Q: What surface does this minibinder cover? The target is the molybdopterin synthase catalytic subunit from Alcanivorax.

Target sequence: MAVTGAALEPAAPTDWLRDQGLSGAVVQFNGQVRDEQGRVEALHLEHYPGMTETVLRTIVERAADKWQLNGVWVVHRIGTMAVAEDIVQVAVSASHRQDAFAACAFIMDLLKTRAPFWKKELINGHWVWVQARQSDAEAADAWL

Starting binder, 67 residues: MTEKKKQAVQAFKNYVKLVYDVDLDVEYDDENPEETDAGGAKLNFDGATDKQIKEFKARLRELLKEN

In silico complex, binder last:
């Protein structure tokens, strides 16, 4: 698993799983930058070095504790990304498809809610920190 | 405290909960930041040892200086 500023290679999870000699069901999720009906020109993500990687590693370890998995791929991109570029890849190999689907969904659900990333969007030539407001609202609700 | 710094505090809360099973309660006091644990944030850690609390506070203060 990794956090990277580099563009994600679409075939990397498939090549990695093949190189591991793993057999069974494979499920891959790719998250991509959405344009939000032409409103968003680009996405920029920042992470917290060390903290973000530790959270991602913990999520993967918990998935491996809950299901028997043959392989797990998690790579999350940071930096500036254009519409339709890949943000995140999650790929899971397991002997049974139900386990592969469940583990992939589990990893993505925890990433979206727990991984420390923040988001700004380029809208009409201006960067806007949109995830900051959502995070603040959720934090305020949790504290009050 | 800025929006960016509040996000860093929320990120740290998620981190200590997921990695250490520690609950972090935060009270913001922008009017009296010098009376807080971290530049406008009063920190209450539940489920942590005294040693862990000291280390967590130090790390969060460092994180807030960079953001």
């Amino acid at each position: 698993m990794a956090v990277t500023g580099a563009a994600l290679e679409p075939a990397a999870p498939t090549d990695w799983l093949r190189d591991q000699g793993l057999s069974g069901a494979v499920v891959q999720f790719n998250g991509q930058v959405r344009d939000e009906q032409g409103r968003v020109e680009a996405l920029h993500l920042e992470h917290y070095p060390g903290m973000t990687e530790t959270v991602l590693r913990t999520i993967v370890e918990r998935a491996a504790d809950k299901w028997q998995l043959n392989g797990v791929w998690v790579v999350h991109r940071i930096g500036t990304m254009a519409v339709a570029e890949d943000i995140v890849q999650v790929a899971v190999s397991a002997s049974h498809r139900q386990d592969a689907f469940a583990a992939c969904a589990f990893i993505m659900d925890l990433l979206k809610t727990r991984a420390p990333f923040w988001k700004k969007e380029l809208i009409n030539g201006h960067w806007v920190w949109v995830q900051a407001r959502q995070s603040d609202a959720e934090a305020a609700d949790a504290w009050l | 405290m800025t929006e960016k710094k509040k996000q860093a505090v929320q990120a740290f809360k998620n981190y200590v909960k997921l990695v250490y099973d520690v609950d972090l309660d935060v009270e913001y006091d922008d009017e009296n930041p010098e009376e807080t644990d971290a530049g406008g944030a009063k920190l209450n850690f539940d489920g942590a040892t005294d040693k862990q609390i000291k280390e967590f506070k130090a790390r969060l203060r460092e994180l807030l200086k960079e953001n």

A: It covers a patch of helices, strands and loops. The binder's first helix runs from the target's Trp118 and Trp129, past Tyr48 and Pro116, to a helical face bearing Met51, Thr54, Val55 and Arg62. Its second helix also touches the target's Tyr48. All structures and binding effects here are computed, not measured.

Q: What does N14Q do in the first helix?

A: Predicted affinity is about the same, so the starting design stays the parent, the design on which edits are made. Both Asn14 and Gln14 rest against the target's Arg114, and the longer amide finds no new partner. Elsewhere, the binder's Asn67 picks up a contact with the target's Trp118, to no evident benefit.

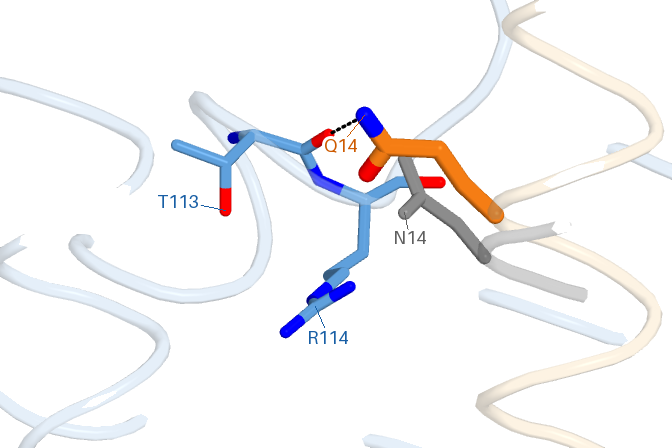
N14Q beside the target's Thr113 and Arg114, with the old side chain gray, the new one orange and target residues blue. The close-ups each come from a single predicted structure, whose polar contacts are dashed; only those that persist from model to model count as bonds in the text.

Q: And V26Y, in the first strand?

A: Predicted binding is essentially unchanged. Neither valine nor tyrosine keeps a contact with the target from here, which probably leaves the added ring nothing to contribute.

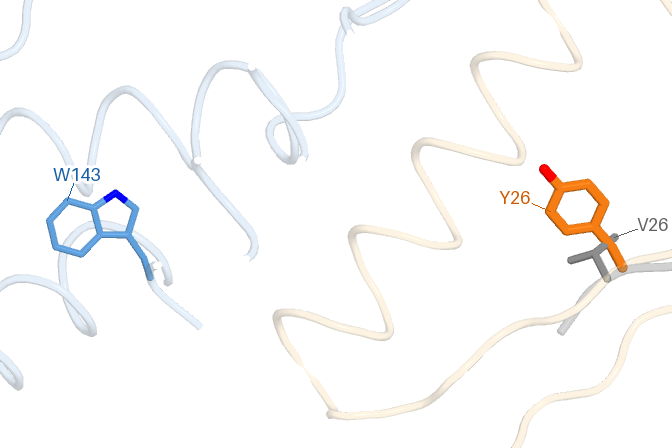
V26Y, shown with the target's Trp143.

Q: What about A8I, in the first helix?

A: Predicted affinity rises, and this variant becomes the parent. Ala8 touches the target's Tyr48, whereas Ile8 lies against its Trp118, which the binder's Ala11 now reaches too. A branched hydrocarbon can cover more of an indole ring than a methyl group can, so better nonpolar packing is a likely reason.

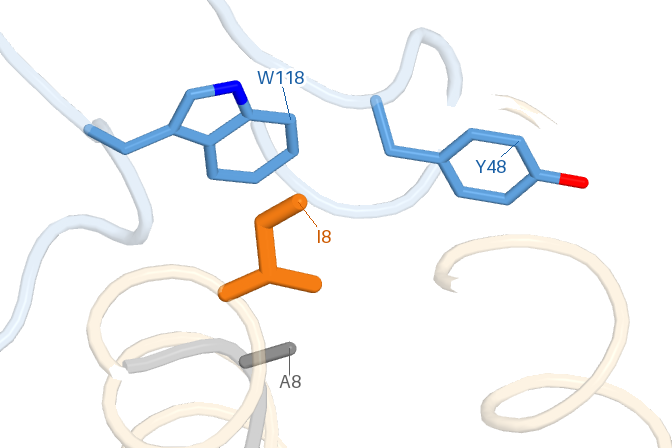
A8I with the target's Tyr48 and Trp118.

Q: How does K4I fare, a turn earlier in that helix?

A: Predicted binding is far weaker. In the parent, Lys4 forms a salt bridge with the target's Glu46 and lies along its Trp118 and Trp129. Ile4 keeps only Trp129. The binder's Gln7 also loses its hydrogen bonds to the target backbone, so the damage seems to spread beyond the missing charge.

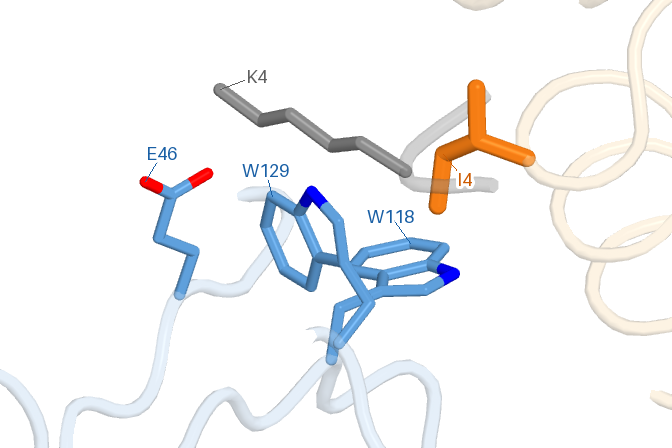
K4I with the target's Glu46, Trp118 and Trp129.

Q: And a polar residue there, K4N?

A: Predicted affinity again falls sharply. Asn4 likewise touches the target's Trp129 but gives up Glu46 and Trp118, although this time the binder's Gln7 keeps its hydrogen bonds. Together, these variants suggest that the site needs lysine's combination of a long hydrocarbon stem and a positive tip.

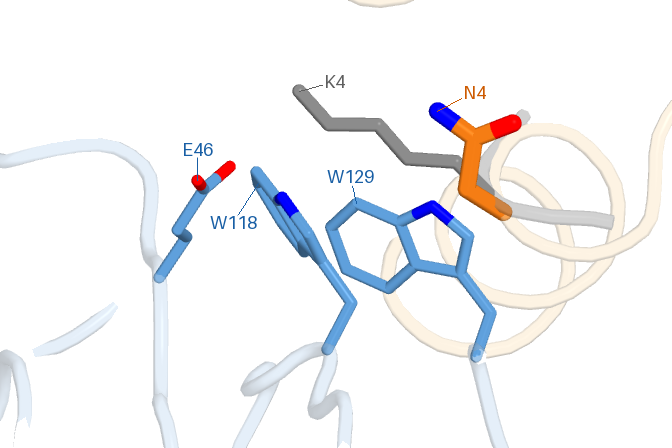
K4N beside the target's Glu46, Trp118 and Trp129.

Q: What happens with I8M?

A: Predicted affinity holds level, and the parent keeps Ile8. Methionine sits against the target's Trp118 just as isoleucine does, so a flexible nonpolar chain of similar size appears to serve equally well.

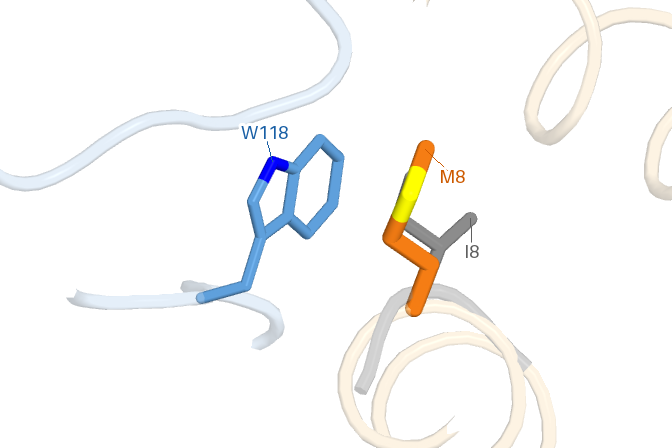
I8M and the target's Trp118.

Q: What does Q7W do, next door?

A: It makes predicted binding weaker. The parent's Gln7 touches the target's Trp118 and Val130 and hydrogen-bonds to the backbone of Lys119 and Val130. Trp7 trades those bonds for packing against the target's Pro116, Phe117 and Trp118. The binder also shifts, and its Ala11 and Leu63 leave Trp118. The extra ring surface apparently cannot repay the lost polar anchoring.

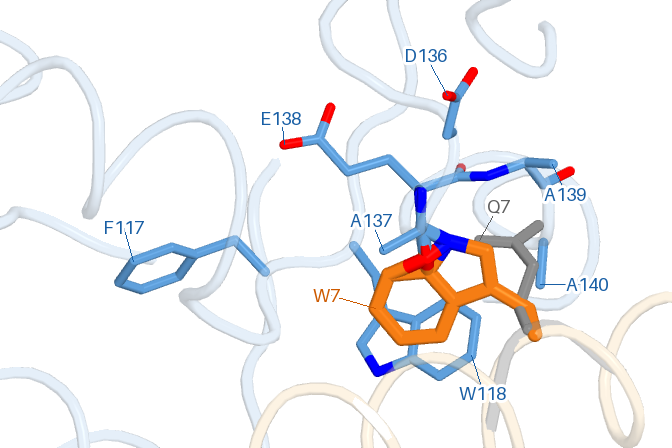
Q7W, with the old binder laid onto the new pose, among target residues including Phe117, Trp118 and Asp136.

Q: And N67A, at the binder's C terminus?

A: There is no real change in predicted binding, and the edit is not kept. Asn67 only grazes the target's Glu46 and Trp118, and Ala67 has no lasting contact, so there is probably little to lose.

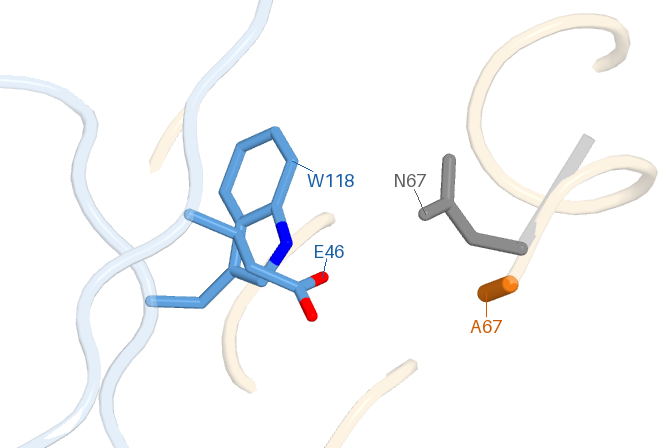
N67A with the target's Glu46 and Trp118.

Q: What about an aromatic residue at position 8, I8Y?

A: Predicted affinity falls a long way. Tyr8 still meets the target's Trp118, but the binder's Lys4 loses that ring, and its Gln7 loses the hydrogen bonds to the target's Lys119 and Val130. Since isoleucine and methionine both fit, the broad, rigid tyrosine may be crowding its neighbours out of place.

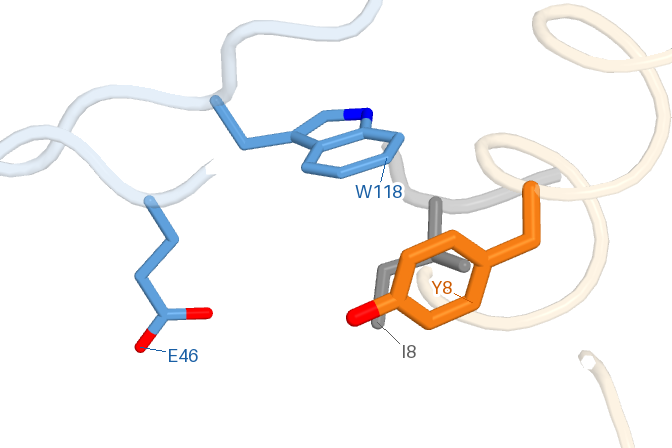
I8Y near the target's Glu46 and Trp118.

Q: How does Q7R compare with the parent?

A: Its predicted binding is weaker. Arg7 stays on the target's Trp118 but lacks glutamine's hydrogen bonds to the backbone, and the binder's Lys4 loses the target's Glu46 and Trp129. Glutamine's amide can both donate and accept hydrogen bonds, which may suit this stretch of backbone better than the larger arginine or tryptophan side chains, which only donate.

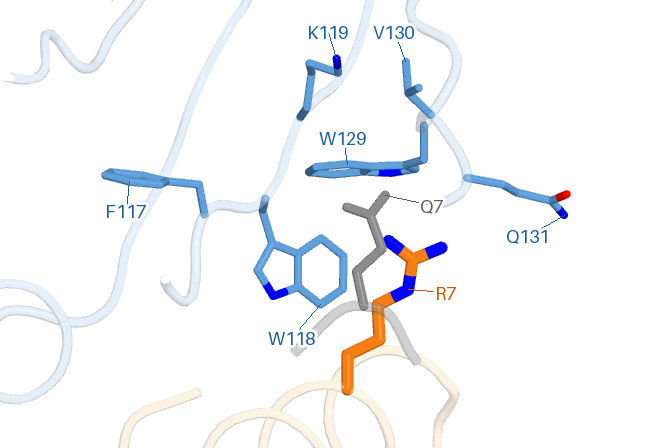
Q7R among target residues including Trp118, Lys119, Trp129 and Val130.

Q: What comes of adding a negative charge with N14E?

A: Predicted affinity falls. Glu14 gains a salt bridge with the target's Arg114, but lacks the hydrogen bond that Asn14 makes in this parent to the backbone of the target's Thr113. A carboxylate cannot donate to a backbone carbonyl and is costly to strip of water. That could explain why neutral glutamine is tolerated in the earlier parent while glutamate does worse here.

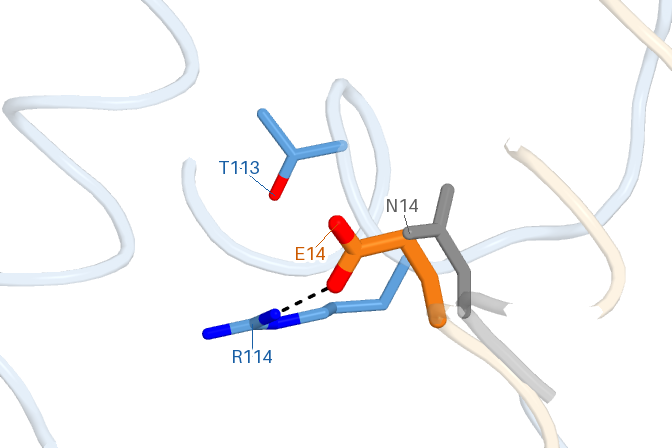
N14E with the target's Thr113 and Arg114.

Q: And L63I, in the second helix?

A: Predicted binding is stronger, so the new parent carries A8I/L63I. Leu63 touches the target's Tyr48 and Trp118, while Ile63 touches Tyr48 and Met51. The binder's Glu62 also gains a hydrogen bond to Tyr48. Moving the branch nearer the backbone keeps the side chain nonpolar and may seat this helix better around the tyrosine.

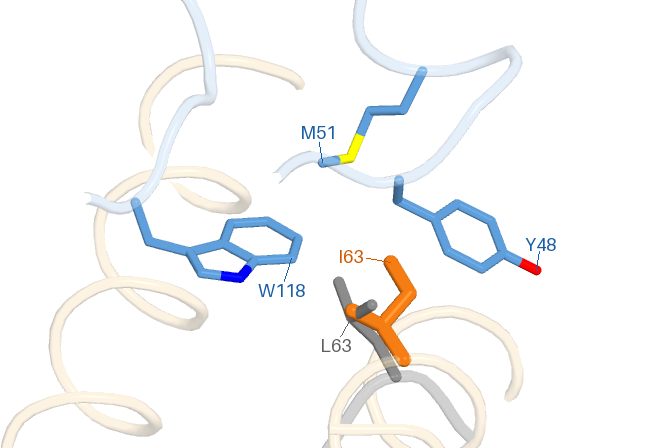
L63I with the target's Tyr48, Met51 and Trp118.

Q: Back in the first helix, what does Y15L do?

A: Predicted affinity barely moves, and Tyr15 stays. The tyrosine lies over the target's Met51, Thr54 and Val55, whereas leucine meets Tyr48, Met51 and Pro116. The binder's Phe12 and Ile63 change partners, and its Glu62 loses the hydrogen bond to Tyr48. The new packing seems roughly to offset what is lost.

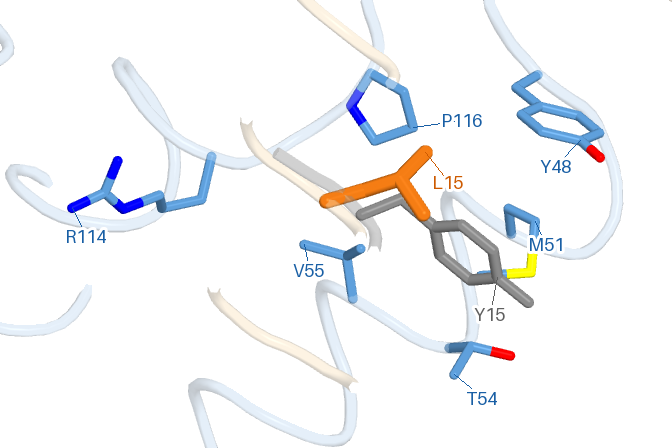
Y15L among target residues including Tyr48, Met51, Thr54, Val55 and Pro116.

Q: What about K42Y, in the second strand?

A: Predicted binding is much the same, and the parent stands. Neither Lys42 nor Tyr42 holds a contact with the target. Like position 26, this strand position appears to lie outside the interface.

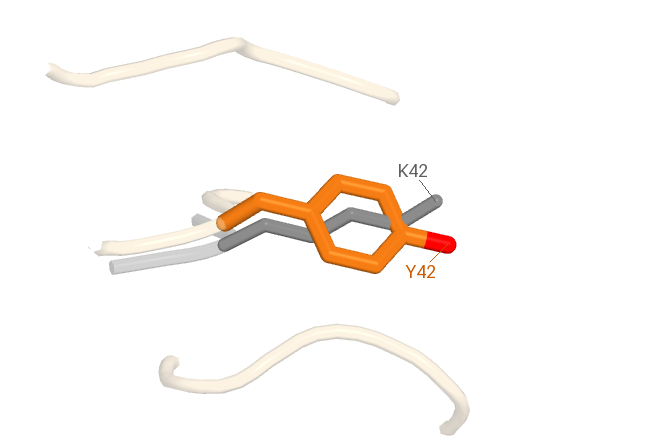
K42Y, with no target residue close enough to be drawn.

Q: How does L18I fare, late in the first helix?

A: Predicted affinity rises, making A8I/L63I/L18I the parent. Leu18 lies against the target's Val55, Ile59 and Arg62. Ile18 keeps Val55 and the hydrogen bond from its own backbone to Arg62, but otherwise packs against the target's Thr58 and Arg114. The side chains are the same size, so shape probably accounts for the gain, which comes even as the binder's Phe12 and Ile63 draw away from the target's Met51.

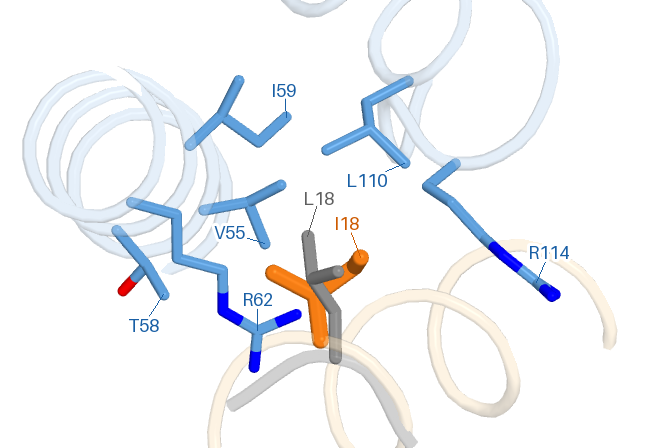
L18I among target residues including Val55, Thr58, Ile59, Arg62 and Arg114.

Q: And Y15T?

A: Predicted binding is much weaker. Thr15 keeps the target's Met51 and Val55 but no longer reaches Thr54, and the binder's Ile18 loses the target's Thr58. A new hydrogen bond from the binder's Glu3 to the target's Gln131 does not make up the difference. Threonine is probably too small to cover this face, and it is also a poor helix former.

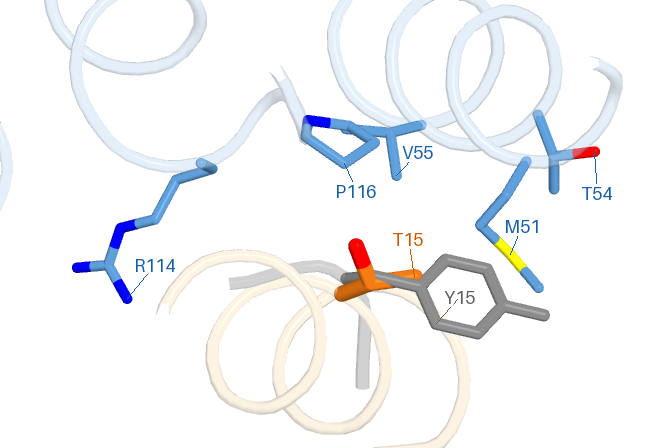
Y15T with target residues including Met51, Thr54 and Val55.

Q: What does F12S do, a turn before that?

A: Predicted affinity falls steeply. The contacts do not explain it, since Phe12 and Ser12 both merely brush the target's Met51, and the binder's Asn14 even gains a hydrogen bond to the target's Arg114. One possibility is that phenylalanine supports the binder's own fold.

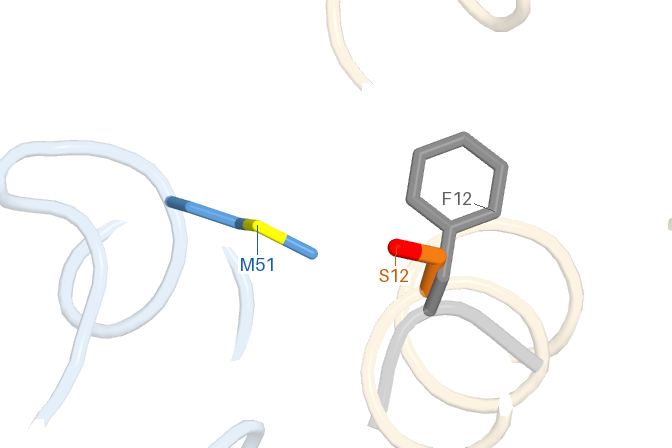
F12S beside the target's Met51.

Q: What happens when Y15L is made on the current parent?

A: This time predicted binding is weaker. Leu15 touches only the target's Met51 and Val55, losing Thr54 without reaching Tyr48 and Pro116 as it does in the earlier variant. The binder's Ile18 also loses the target's Thr58, just as with Y15T. The two parents differ only by L18I, which suggests that Ile18 relies on the neighbouring tyrosine for its fit.

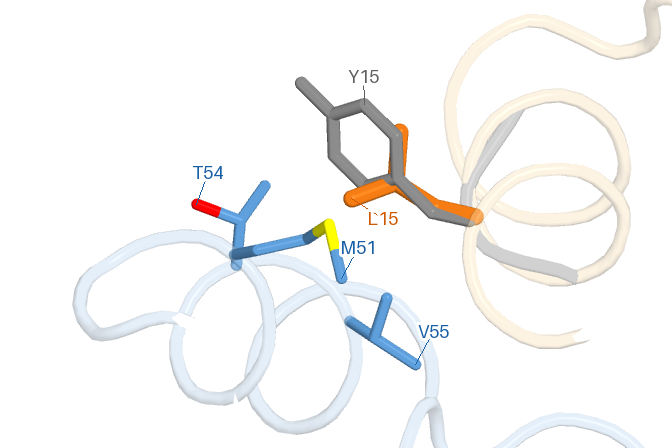
Y15L with the target's Met51, Thr54 and Val55.

Q: Which design comes out best overall?

A: It is A8I/L18I/L63I, with far stronger predicted binding than the start and a confidently modelled interface.

Its sequence: MTEKKKQIVQAFKNYVKIVYDVDLDVEYDDENPEETDAGGAKLNFDGATDKQIKEFKARLREILKEN

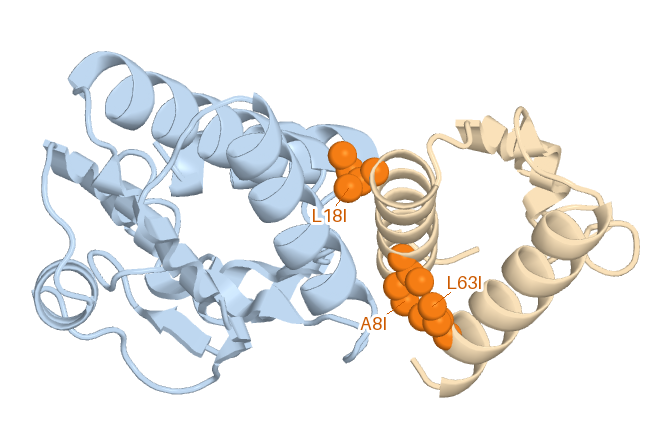
The whole final complex, with the target pale blue, the binder pale orange and the side chains that differ from the start as orange spheres.

Q: So what does this target want from a binder?

A: Around the target's Trp118, the predictions favor a mix of polar anchors and modest nonpolar bulk. The binder's Lys4 pairs with the target's Glu46, its Gln7 hydrogen-bonds to the backbone of the target's Lys119 and Val130, and isoleucine or methionine at position 8 covers the indole alongside Ala11.

Farther along the binder, they favor a neutral amide at 14 beside the target's Arg114, and Tyr15 with Ile18 over the helical face around the target's Val55. The binder's Ile63 and Glu62 suit the target's Tyr48, and its Phe12 is worth keeping despite little direct contact.

They disfavor shorter, uncharged residues at 4, tryptophan or arginine at 7, tyrosine at 8, glutamate at 14, and smaller side chains at 12 or, once Ile18 is present, at 15. The edits in the binder's strands and at its C terminus offer no predicted gain.